User: The target is bacterial Immunity protein 51.

Target sequence: MEAYNFETTIKPFFWVASEKTFSVCLNAGTYKPDIFDWRKDEGFEGNGYDWVSLAKVFVNEKRPDIAEEIKFDPEADMFCAYSSNPEKLKEFVLDFKKTCEDELAIQDLFSRAELD

Starting antibody Fv, numbered sequentially along each chain: VH: QVQLVQSGAEVKKPGSSVKVSCKASGYDFGMGSIHWVRQAPGQGLEWMGIIFVGIDITYYNQRFKGRVTITADESTSTAYMELSSLRSEDTAVYYCARKDREIQALLYWGQGTLVTVSS VL: DIVMTQTPLSLSVTPGQPASISCRSSQSLGKKKSNIRLHWYLQKPGQSPQLLIYKASNRASGVPDRFSGSGSGTDFTLKISRVEAEDVGVYYCMQSLQFPRTFGQGTKLEIK

Predicted starting complex, target first:
């Protein structure tokens, strides 16, 4: 019951479990692509790498307590965060999605994202 | 530590299919992706597609339009590439490769599988 | 698709002399060092490709320091300060910015 509610709550992010490692992923371009629009002339396209840039700012500023637990493994259009600690990864995605839904908060964080 | 070991060479007739395997070890196979790259004799490298193993999501190079199918079996830590409707131009060495998560580049490559398509 | 263009396609070098290979992409692969999605591979005769340089300028583990990479945006260069006999093979650049992944045509390096 709680697992089903969690996976529904985090959509369009989706959860992946393996033997020892857990991931949460997003197909870039399917969720709030407009976050990246105002810095497009700097090279932000809203791809998986850009989502990692945004997620890094979020983790380092809003959740420094879990920063070392959360790693990133993007692949072109796929955003992916992973951890061996499923509870911290769940906290990450719930808080990150909540922040992405707060237009002012996410734009403020994105203003400090580093273009890669 | 990370190793990708591919199935042996194959000789195929035009119009048939081939399925090449790539057995992975030394990492959590369900996490991450496997790429497939081929190389025709005397030619360059050509990317065929990718599978994200744990979520069974694939992306294909459109040049192969429905002829390539990439799959994985987590229980055996093995990825597969199947190429159908084979033609002589499909004669090539087929490689699997894995990205290293830290450096974000294809670091680990299988030994290659020669597929020869001849009448 | 991002087109990757290498020059020269073939190169014959006296041992001990430098070599330089250019790779140009049809669109920017990134400008900041940590995010440049350009990589260099060497394929020695009869072998699988091996990673030499990742993200334009970083040497992979075990790669001798005579190999170096530079560039950003659309123009990239691989240099070998002193070519050795073991450097023979075909060099490829590859972009990882988007699918499909694409490679340059390859540069065959031979010893003169």
């Amino acid at each position: 019951m709680e697992a089903y509610n969690f996976e529904t709550t985090i959509k369009p992010f989706f959860w992946v479990a393996s033997e020892k490692t857990f991931s949460v992923c997003l197909n870039a371009g399917t969720y709030k692509p407009d976050i990246f629009d105002w810095r497009k002339d700097e090279g932000f396209e809203g791809n998986g790498y850009d989502w990692v840039s945004l997620a890094k700012v979020f983790v380092n500023e809003k959740r420094p307590d879990i920063a070392e637990e959360i790693k990133f493994d993007p692949e072109a259009d796929m955003f992916c965060a992973y951890s061996s600690n499923p509870e911290k990864l769940k906290e990450f995605v719930l808080d990150f999605k909540k922040t992405c839904e707060d237009e002012l908060a996410i734009q403020d964080l994105f203003s400090r994202a580093e273009l890669d | 530590q990370v190793q990708l070991v591919q199935s042996g060479a194959e000789v195929k007739k035009p119009g048939s299919s081939v399925k090449v395997s790539c057995k992975a070890s030394g990492y959590d196979f369900g996490m991450g992706s496997i790429h497939w790259v081929r190389q025709a004799p005397g030619q360059g490298l050509e990317w065929m597609g990718i599978i994200f193993v744990g979520i069974d999501i694939t992306y294909y190079n459109q040049r192969f339009k429905g002829r390539v199918t990439i799959t994985a079996d987590e229980s055996t830590s093995t990825a597969y590439m199947e190429l159908s409707s084979l033609r002589s131009e499909d004669t090539a060495v087929y490689y699997c490769a894995r990205k290293d998560r830290e450096i974000q580049a294809l670091l680990y490559w299988g030994q290659g599988t020669l597929v020869t398509v001849s009448s | 698709d991002i087109v990757m263009t290498q020059t020269p396609l073939s190169l014959s070098v006296t041992p001990g002399q430098p070599a330089s290979i250019s790779c140009r992409s049809s669109q920017s692969l990134g400008k900041k060092k940590s995010n440049i999605r350009l990589h260099w591979y060497l394929q020695k005769p009869g072998q699988s490709p091996q990673l030499l340089i990742y993200k334009a300028s970083n040497r992979a583990s075990g790669v001798p320091d005579r190999f170096s990479g530079s560039g950003s945006g659309t123009d990239f260069t691989l240099k070998i300060s002193r070519v050795e006999a073991e450097d023979v093979g075909v060099y490829y650049c590859m972009q990882s910015l988007q699918f499909p992944r694409t490679f340059g045509q390859g540069t065959k390096l031979e010893i003169k």

All structures and binding outcomes here are computed predictions, untested by experiment.

The first design changes heavy-chain K to W at position 99 and light-chain F to I at position 99. How does it fare?

Advisor: Heavy-chain K99 forms salt bridges with target D73 and E75 and hydrogen-bonds to the P74 backbone, while light-chain F99 rests against target E75 and A76. The pair is predicted to diminish binding, so the start remains the baseline. Tryptophan hydrogen-bonds to both acids but cannot balance their charge, and isoleucine reaches only A76. Poorer pairing around E75 is a likely cause.

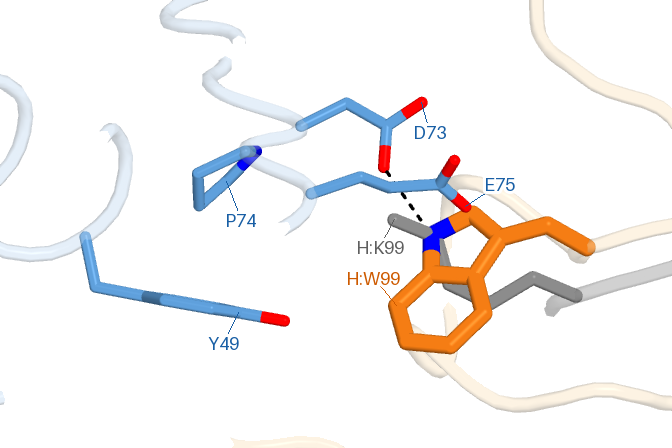
Heavy-chain K to W at position 99, with the old side chain gray, the new one orange and target D73, P74 and E75 blue. Throughout, dashed lines are the polar contacts of just the one model drawn; the text counts only contacts that most of the models share.

User: What about heavy-chain V to P at position 53 with light-chain R to F at position 101?

Advisor: The valine has no stable target contact, and the arginine forms a salt bridge with target E75. This design is expected to enhance affinity and becomes the baseline. Proline stays off the target, while phenylalanine meets target A76. A ring may suit this spot, though proline could also help by shaping its loop.

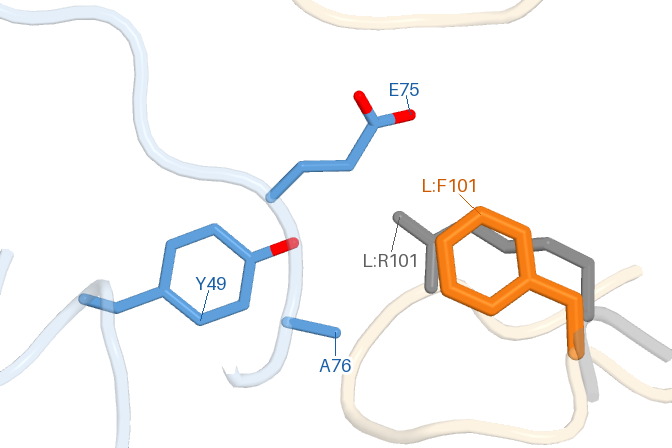
Light-chain R to F at position 101, near target Y49, E75 and A76.

User: And light-chain A to L at position 56 with F to Y at position 101?

Advisor: The alanine makes no lasting contact, and the phenylalanine touches target A76. The calculation favors this design, and both mutations carry forward. Leucine adds no contact, but tyrosine keeps A76 and hydrogen-bonds to its backbone and to target Y49 and E75. The hydroxyl is the likelier contributor, since it satisfies polar groups around the ring.

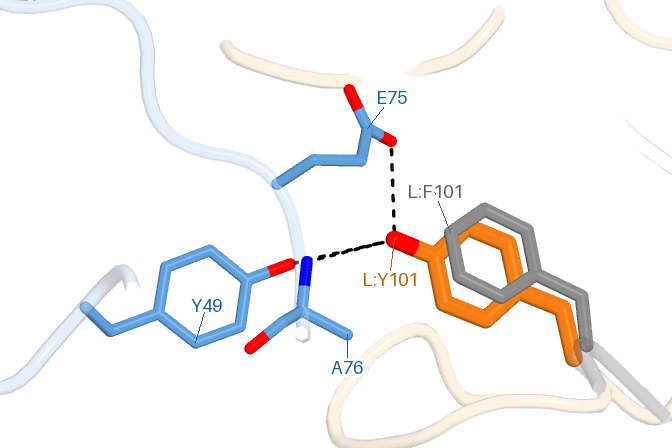
Light-chain F to Y at position 101, beside target Y49, E75 and A76.

User: What comes of heavy-chain I to W at position 57 and R to I at position 101?

Advisor: Heavy-chain I57 touches target F14 and M78. The arginine lies against target Y82 and D73, forming a salt bridge with the latter. The pair is predicted to be tolerated without gain, so the baseline stands. The new isoleucine still touches D73 and Y82, while tryptophan trades F14 for a hydrogen bond to target N27. The salt bridge may be dispensable, or its loss offset.

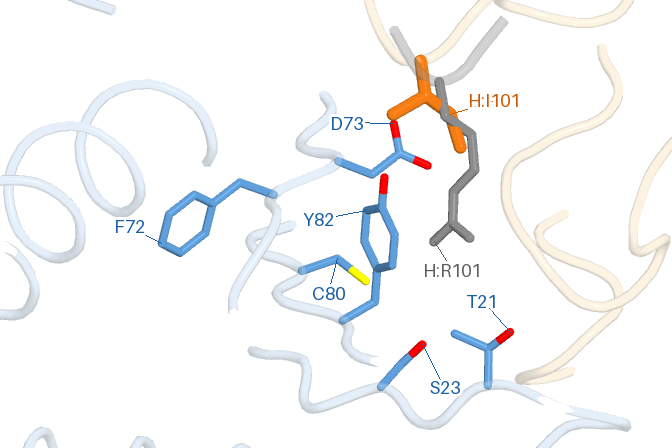
Heavy-chain R to I at position 101, near target D73 and Y82.

User: How about heavy-chain G to Q at position 32 and R to Q at position 101?

Advisor: The glycine only grazes target D73, while the arginine pairs with it and touches target Y82. The result is computed to be unfavorable. Heavy-chain Q101 hydrogen-bonds to D73, but Q32 gains nothing and Q104 on the same chain loses its bond to that acid. A weaker polar network may be responsible.

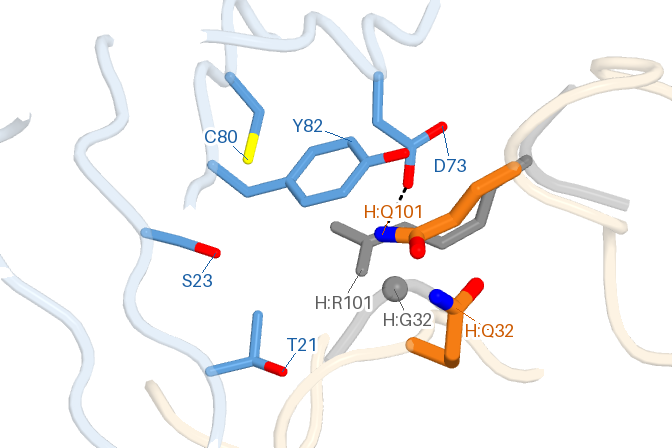
Heavy-chain R to Q at position 101 and G to Q at position 32, with target D73 and Y82.

User: What happens with light-chain S to G at position 96 and Y to A at position 101?

Advisor: The serine's backbone hydrogen-bonds to target Y49, and the tyrosine links target Y49, E75 and A76. This design is expected to reduce affinity sharply. Glycine preserves the backbone bond, but alanine loses hold of the target. The missing ring and hydroxyl probably dominate, although glycine may also loosen the loop.

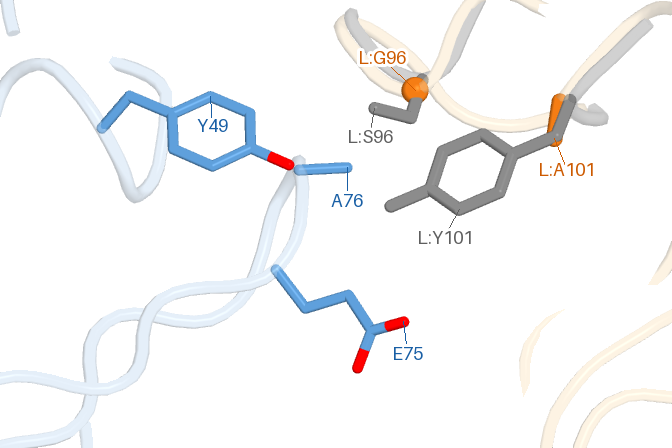
Light-chain Y to A at position 101 and S to G at position 96, with target Y49, E75 and A76.

User: And heavy-chain I to L at position 55 with light-chain L to Y at position 97?

Advisor: Heavy-chain I55 sits against target F14 and V16, and light-chain L97 skims target N47, Y49 and A76. Predicted binding is essentially unchanged, and the baseline stays. The new leucine also reaches target C25 and M78, and tyrosine hydrogen-bonds to target E45. Losses elsewhere, including the bond from light-chain Y101 to target Y49, may cancel these gains.

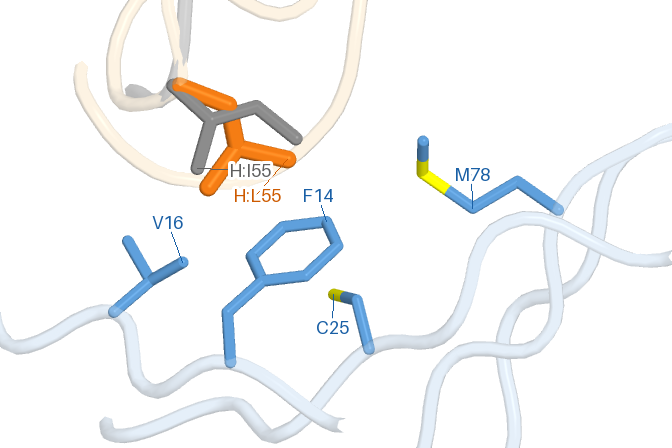
Heavy-chain I to L at position 55, among target F14, V16, C25 and M78.

User: What of heavy-chain R to L at position 101 with light-chain Q to Y at position 98?

Advisor: The arginine engages target D73 and Y82, while the glutamine brushes target E45 and A76. The combination is computed to be neutral and is not kept. Leucine touches only D73, and tyrosine hydrogen-bonds to E45, perhaps compensating for the lost salt bridge.

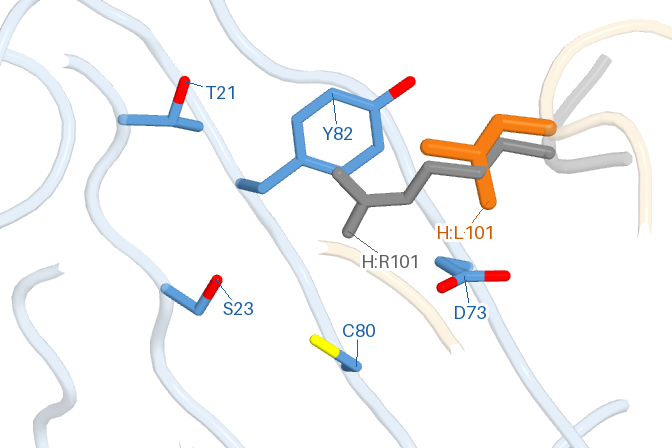
Heavy-chain R to L at position 101, beside target D73 and Y82.

User: How does heavy-chain Q to T at position 104 do with light-chain Y to F at position 101?

Advisor: The glutamine hydrogen-bonds to target D73, and the tyrosine to target Y49, E75 and A76. The calculation disfavors this design. All those bonds disappear, leaving just the ring against A76. This fits a useful role for the tyrosine hydroxyl, though threonine may share the cost.

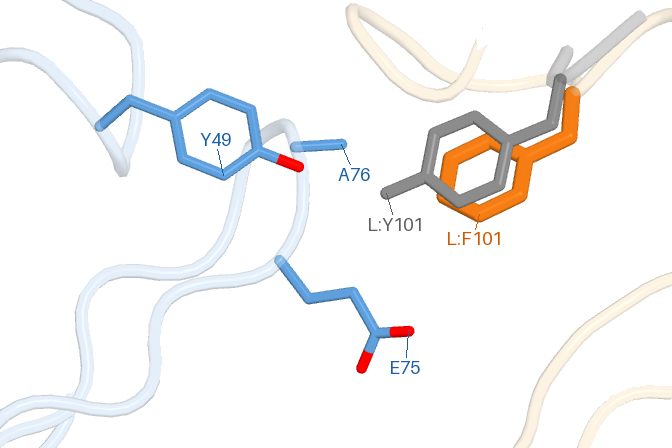
Light-chain Y to F at position 101, near target Y49, E75 and A76.

User: What about light-chain R to L at position 37 and S to M at position 96?

Advisor: The arginine leans on target Y49 and holds target D116 through a salt bridge and a backbone hydrogen bond. The serine's backbone bonds to Y49. These mutations are predicted to be damaging. Both positions retain Y49, but leucine gives up D116, and light-chain Y101 loses its bond to Y49. Either loss could matter.

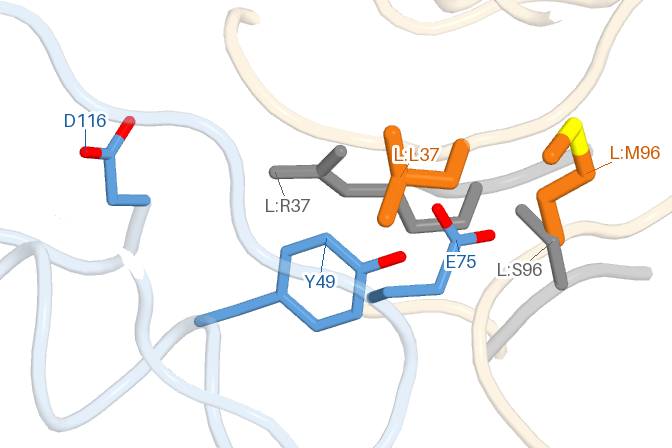
Light-chain R to L at position 37 and S to M at position 96, with target Y49, E75 and D116.

User: And heavy-chain M to W at position 31 with R to L at position 101?

Advisor: The methionine nestles among target V16, S18, T21 and S23, and the arginine meets target D73 and Y82. The pair is expected to reduce affinity. Tryptophan touches only T21 and Y82, leucine only D73, and heavy-chain D28 loses its bond to S18. Since the same leucine is tolerated in another pairing, the bulky tryptophan is the stronger suspect.

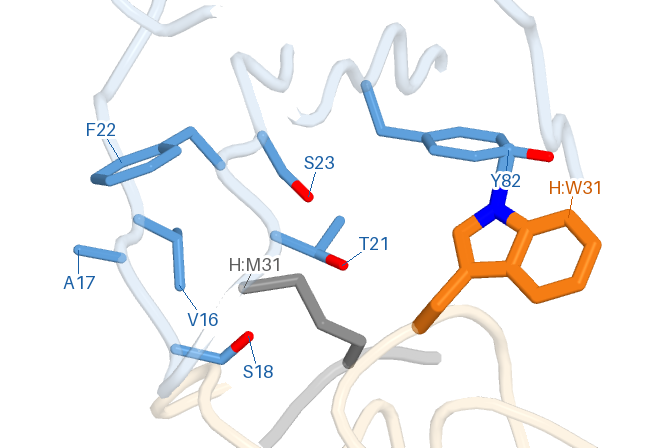
Heavy-chain M to W at position 31, among target V16, S18, T21, S23 and Y82.

User: What follows from heavy-chain G to F at position 30 and K to Y at position 99?

Advisor: The glycine lightly brushes target V16 and S18, and the lysine bridges target D73 and E75. This design is computed to be unfavorable. Phenylalanine meets S18, while tyrosine keeps the bond to the target P74 backbone but forms no salt bridges. As with tryptophan here, the missing positive charge is a plausible cause.

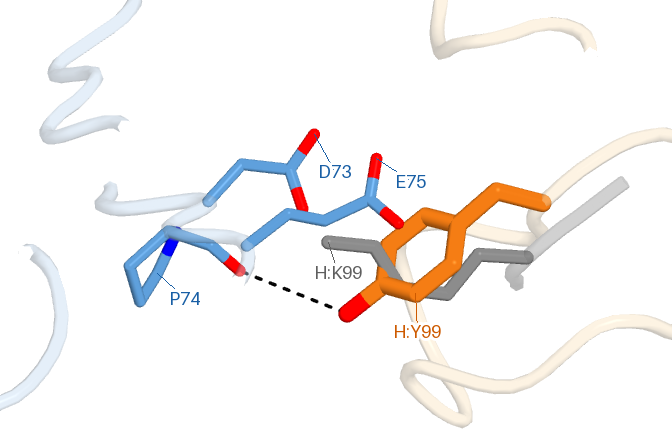
Heavy-chain K to Y at position 99, beside target D73, P74 and E75.

User: How about heavy-chain R to S at position 101 with light-chain N to L at position 35?

Advisor: The arginine contacts target D73 and Y82, and the asparagine lies against target L115 and D116. Together the mutations are predicted to diminish binding. Serine only touches D73, and leucine has no lasting contact. Reduced coverage of either patch could explain it.

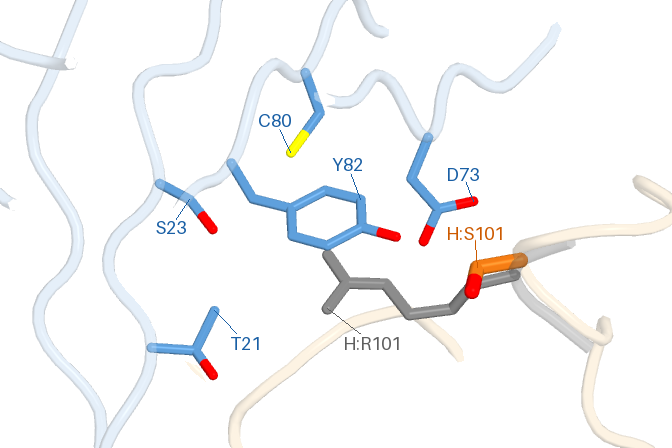
Heavy-chain R to S at position 101, near target D73 and Y82.

User: And heavy-chain R to F at position 101 with light-chain L to T at position 97?

Advisor: The arginine pairs with target D73 beside Y82, and the leucine skims target N47, Y49 and A76. This design is strongly disfavored by the calculation. Phenylalanine touches D73 and Y82 without the salt bridge, and threonine stays peripheral. Isoleucine makes similar contacts at heavy-chain position 101 in a tolerated design, so the contacts do not explain so large a drop.

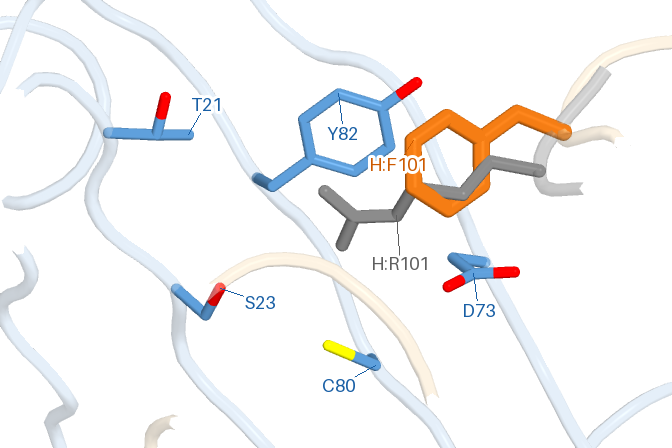
Heavy-chain R to F at position 101, with target D73 and Y82.

User: What about light-chain R to L at position 37 and Y to R at position 101?

Advisor: Light-chain R37 holds target Y49 and D116, and the tyrosine bonds to target Y49, E75 and A76. The pair is predicted to be severely damaging. Leucine retains only Y49, and the new arginine only a salt bridge to E75. The drop exceeds that of the other design with this leucine, suggesting that charge cannot replace the tyrosine's fit.

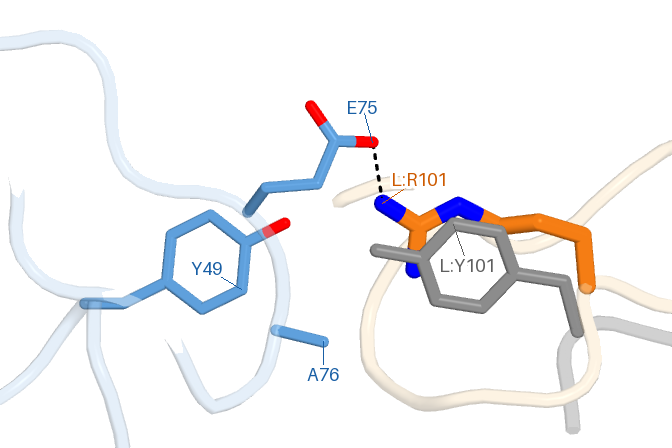
Light-chain Y to R at position 101, beside target Y49, E75 and A76.

User: What comes of heavy-chain G to K at position 30 and R to P at position 101?

Advisor: The glycine grazes target V16 and S18, and the arginine engages target D73 and Y82. This design is predicted to boost binding and becomes the baseline. Lysine lies along V16 and hydrogen-bonds to the target A17 backbone, while proline touches D73 and Y82 without a salt bridge. The added contacts, a stiffer loop or both may account for the gain.

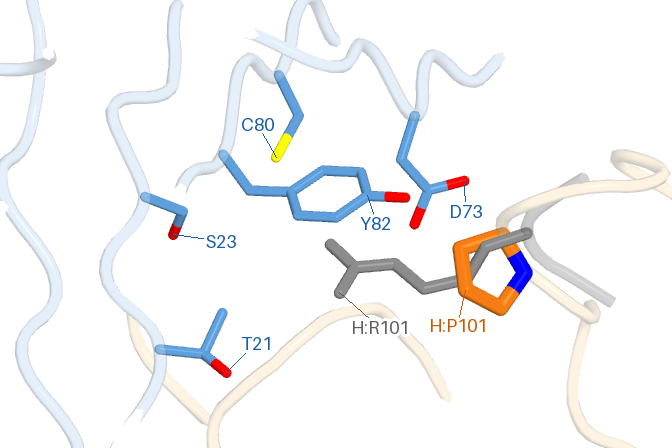
Heavy-chain R to P at position 101, near target D73 and Y82.

User: And heavy-chain K to R at position 99 with light-chain F to R at position 99?

Advisor: The lysine bridges target D73 and E75 and bonds to the P74 backbone, and the phenylalanine rests on target A76 and D77. Affinity is expected to stay about the same, so the baseline holds. Heavy-chain R99 reproduces the lysine's contacts, probably because it keeps the charge. Light-chain R99 gains a salt bridge to D77 but gives up A76, possibly an even trade.

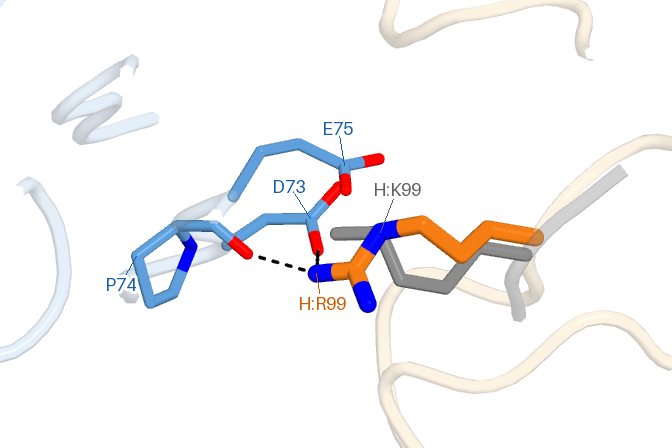
Heavy-chain K to R at position 99, with target D73, P74 and E75.

User: Which design is best overall?

Advisor: The predictions favor this one: VH: QVQLVQSGAEVKKPGSSVKVSCKASGYDFKMGSIHWVRQAPGQGLEWMGIIFPGIDITYYNQRFKGRVTITADESTSTAYMELSSLRSEDTAVYYCARKDPEIQALLYWGQGTLVTVSS VL: DIVMTQTPLSLSVTPGQPASISCRSSQSLGKKKSNIRLHWYLQKPGQSPQLLIYKLSNRASGVPDRFSGSGSGTDFTLKISRVEAEDVGVYYCMQSLQFPYTFGQGTKLEIK

It carries heavy-chain G to K at position 30, V to P at position 53 and R to P at position 101, plus light-chain A to L at position 56 and R to Y at position 101. It is expected to enhance affinity greatly over the start, and its interface is modelled with confidence.

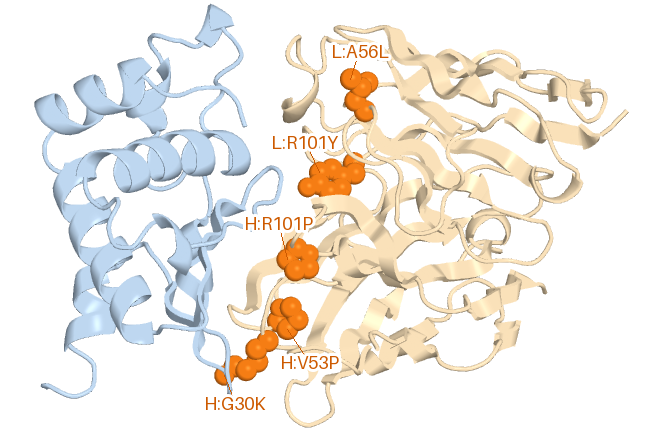
The whole final complex, with the target pale blue, the binder pale orange and side chains that differ from the start as orange spheres.

User: What does this target want from a binder?

Advisor: The mutations come in pairs, so preferences at single positions are inferences. The predictions center on the target's acidic loop from D73 to D77. They favor lysine or arginine at heavy-chain position 99 to pair with target D73 and E75, and tyrosine at light-chain position 101 to link target Y49, E75 and A76. Heavy-chain position 101 need not be charged: proline is favored there alongside lysine at heavy-chain position 30.

Around that core, the favored design sets hydrophobic heavy-chain M31, F52, I55 and I57 against the patch containing target F14, V16 and M78. Polar light-chain K32, N35 and R37 hold the target's tail from E114 to D116.

The predictions disfavor designs with bulky aromatics at heavy-chain positions 31, 99 or 101, leucine at light-chain positions 35 or 37, or a replacement for light-chain Y101, especially alanine or arginine.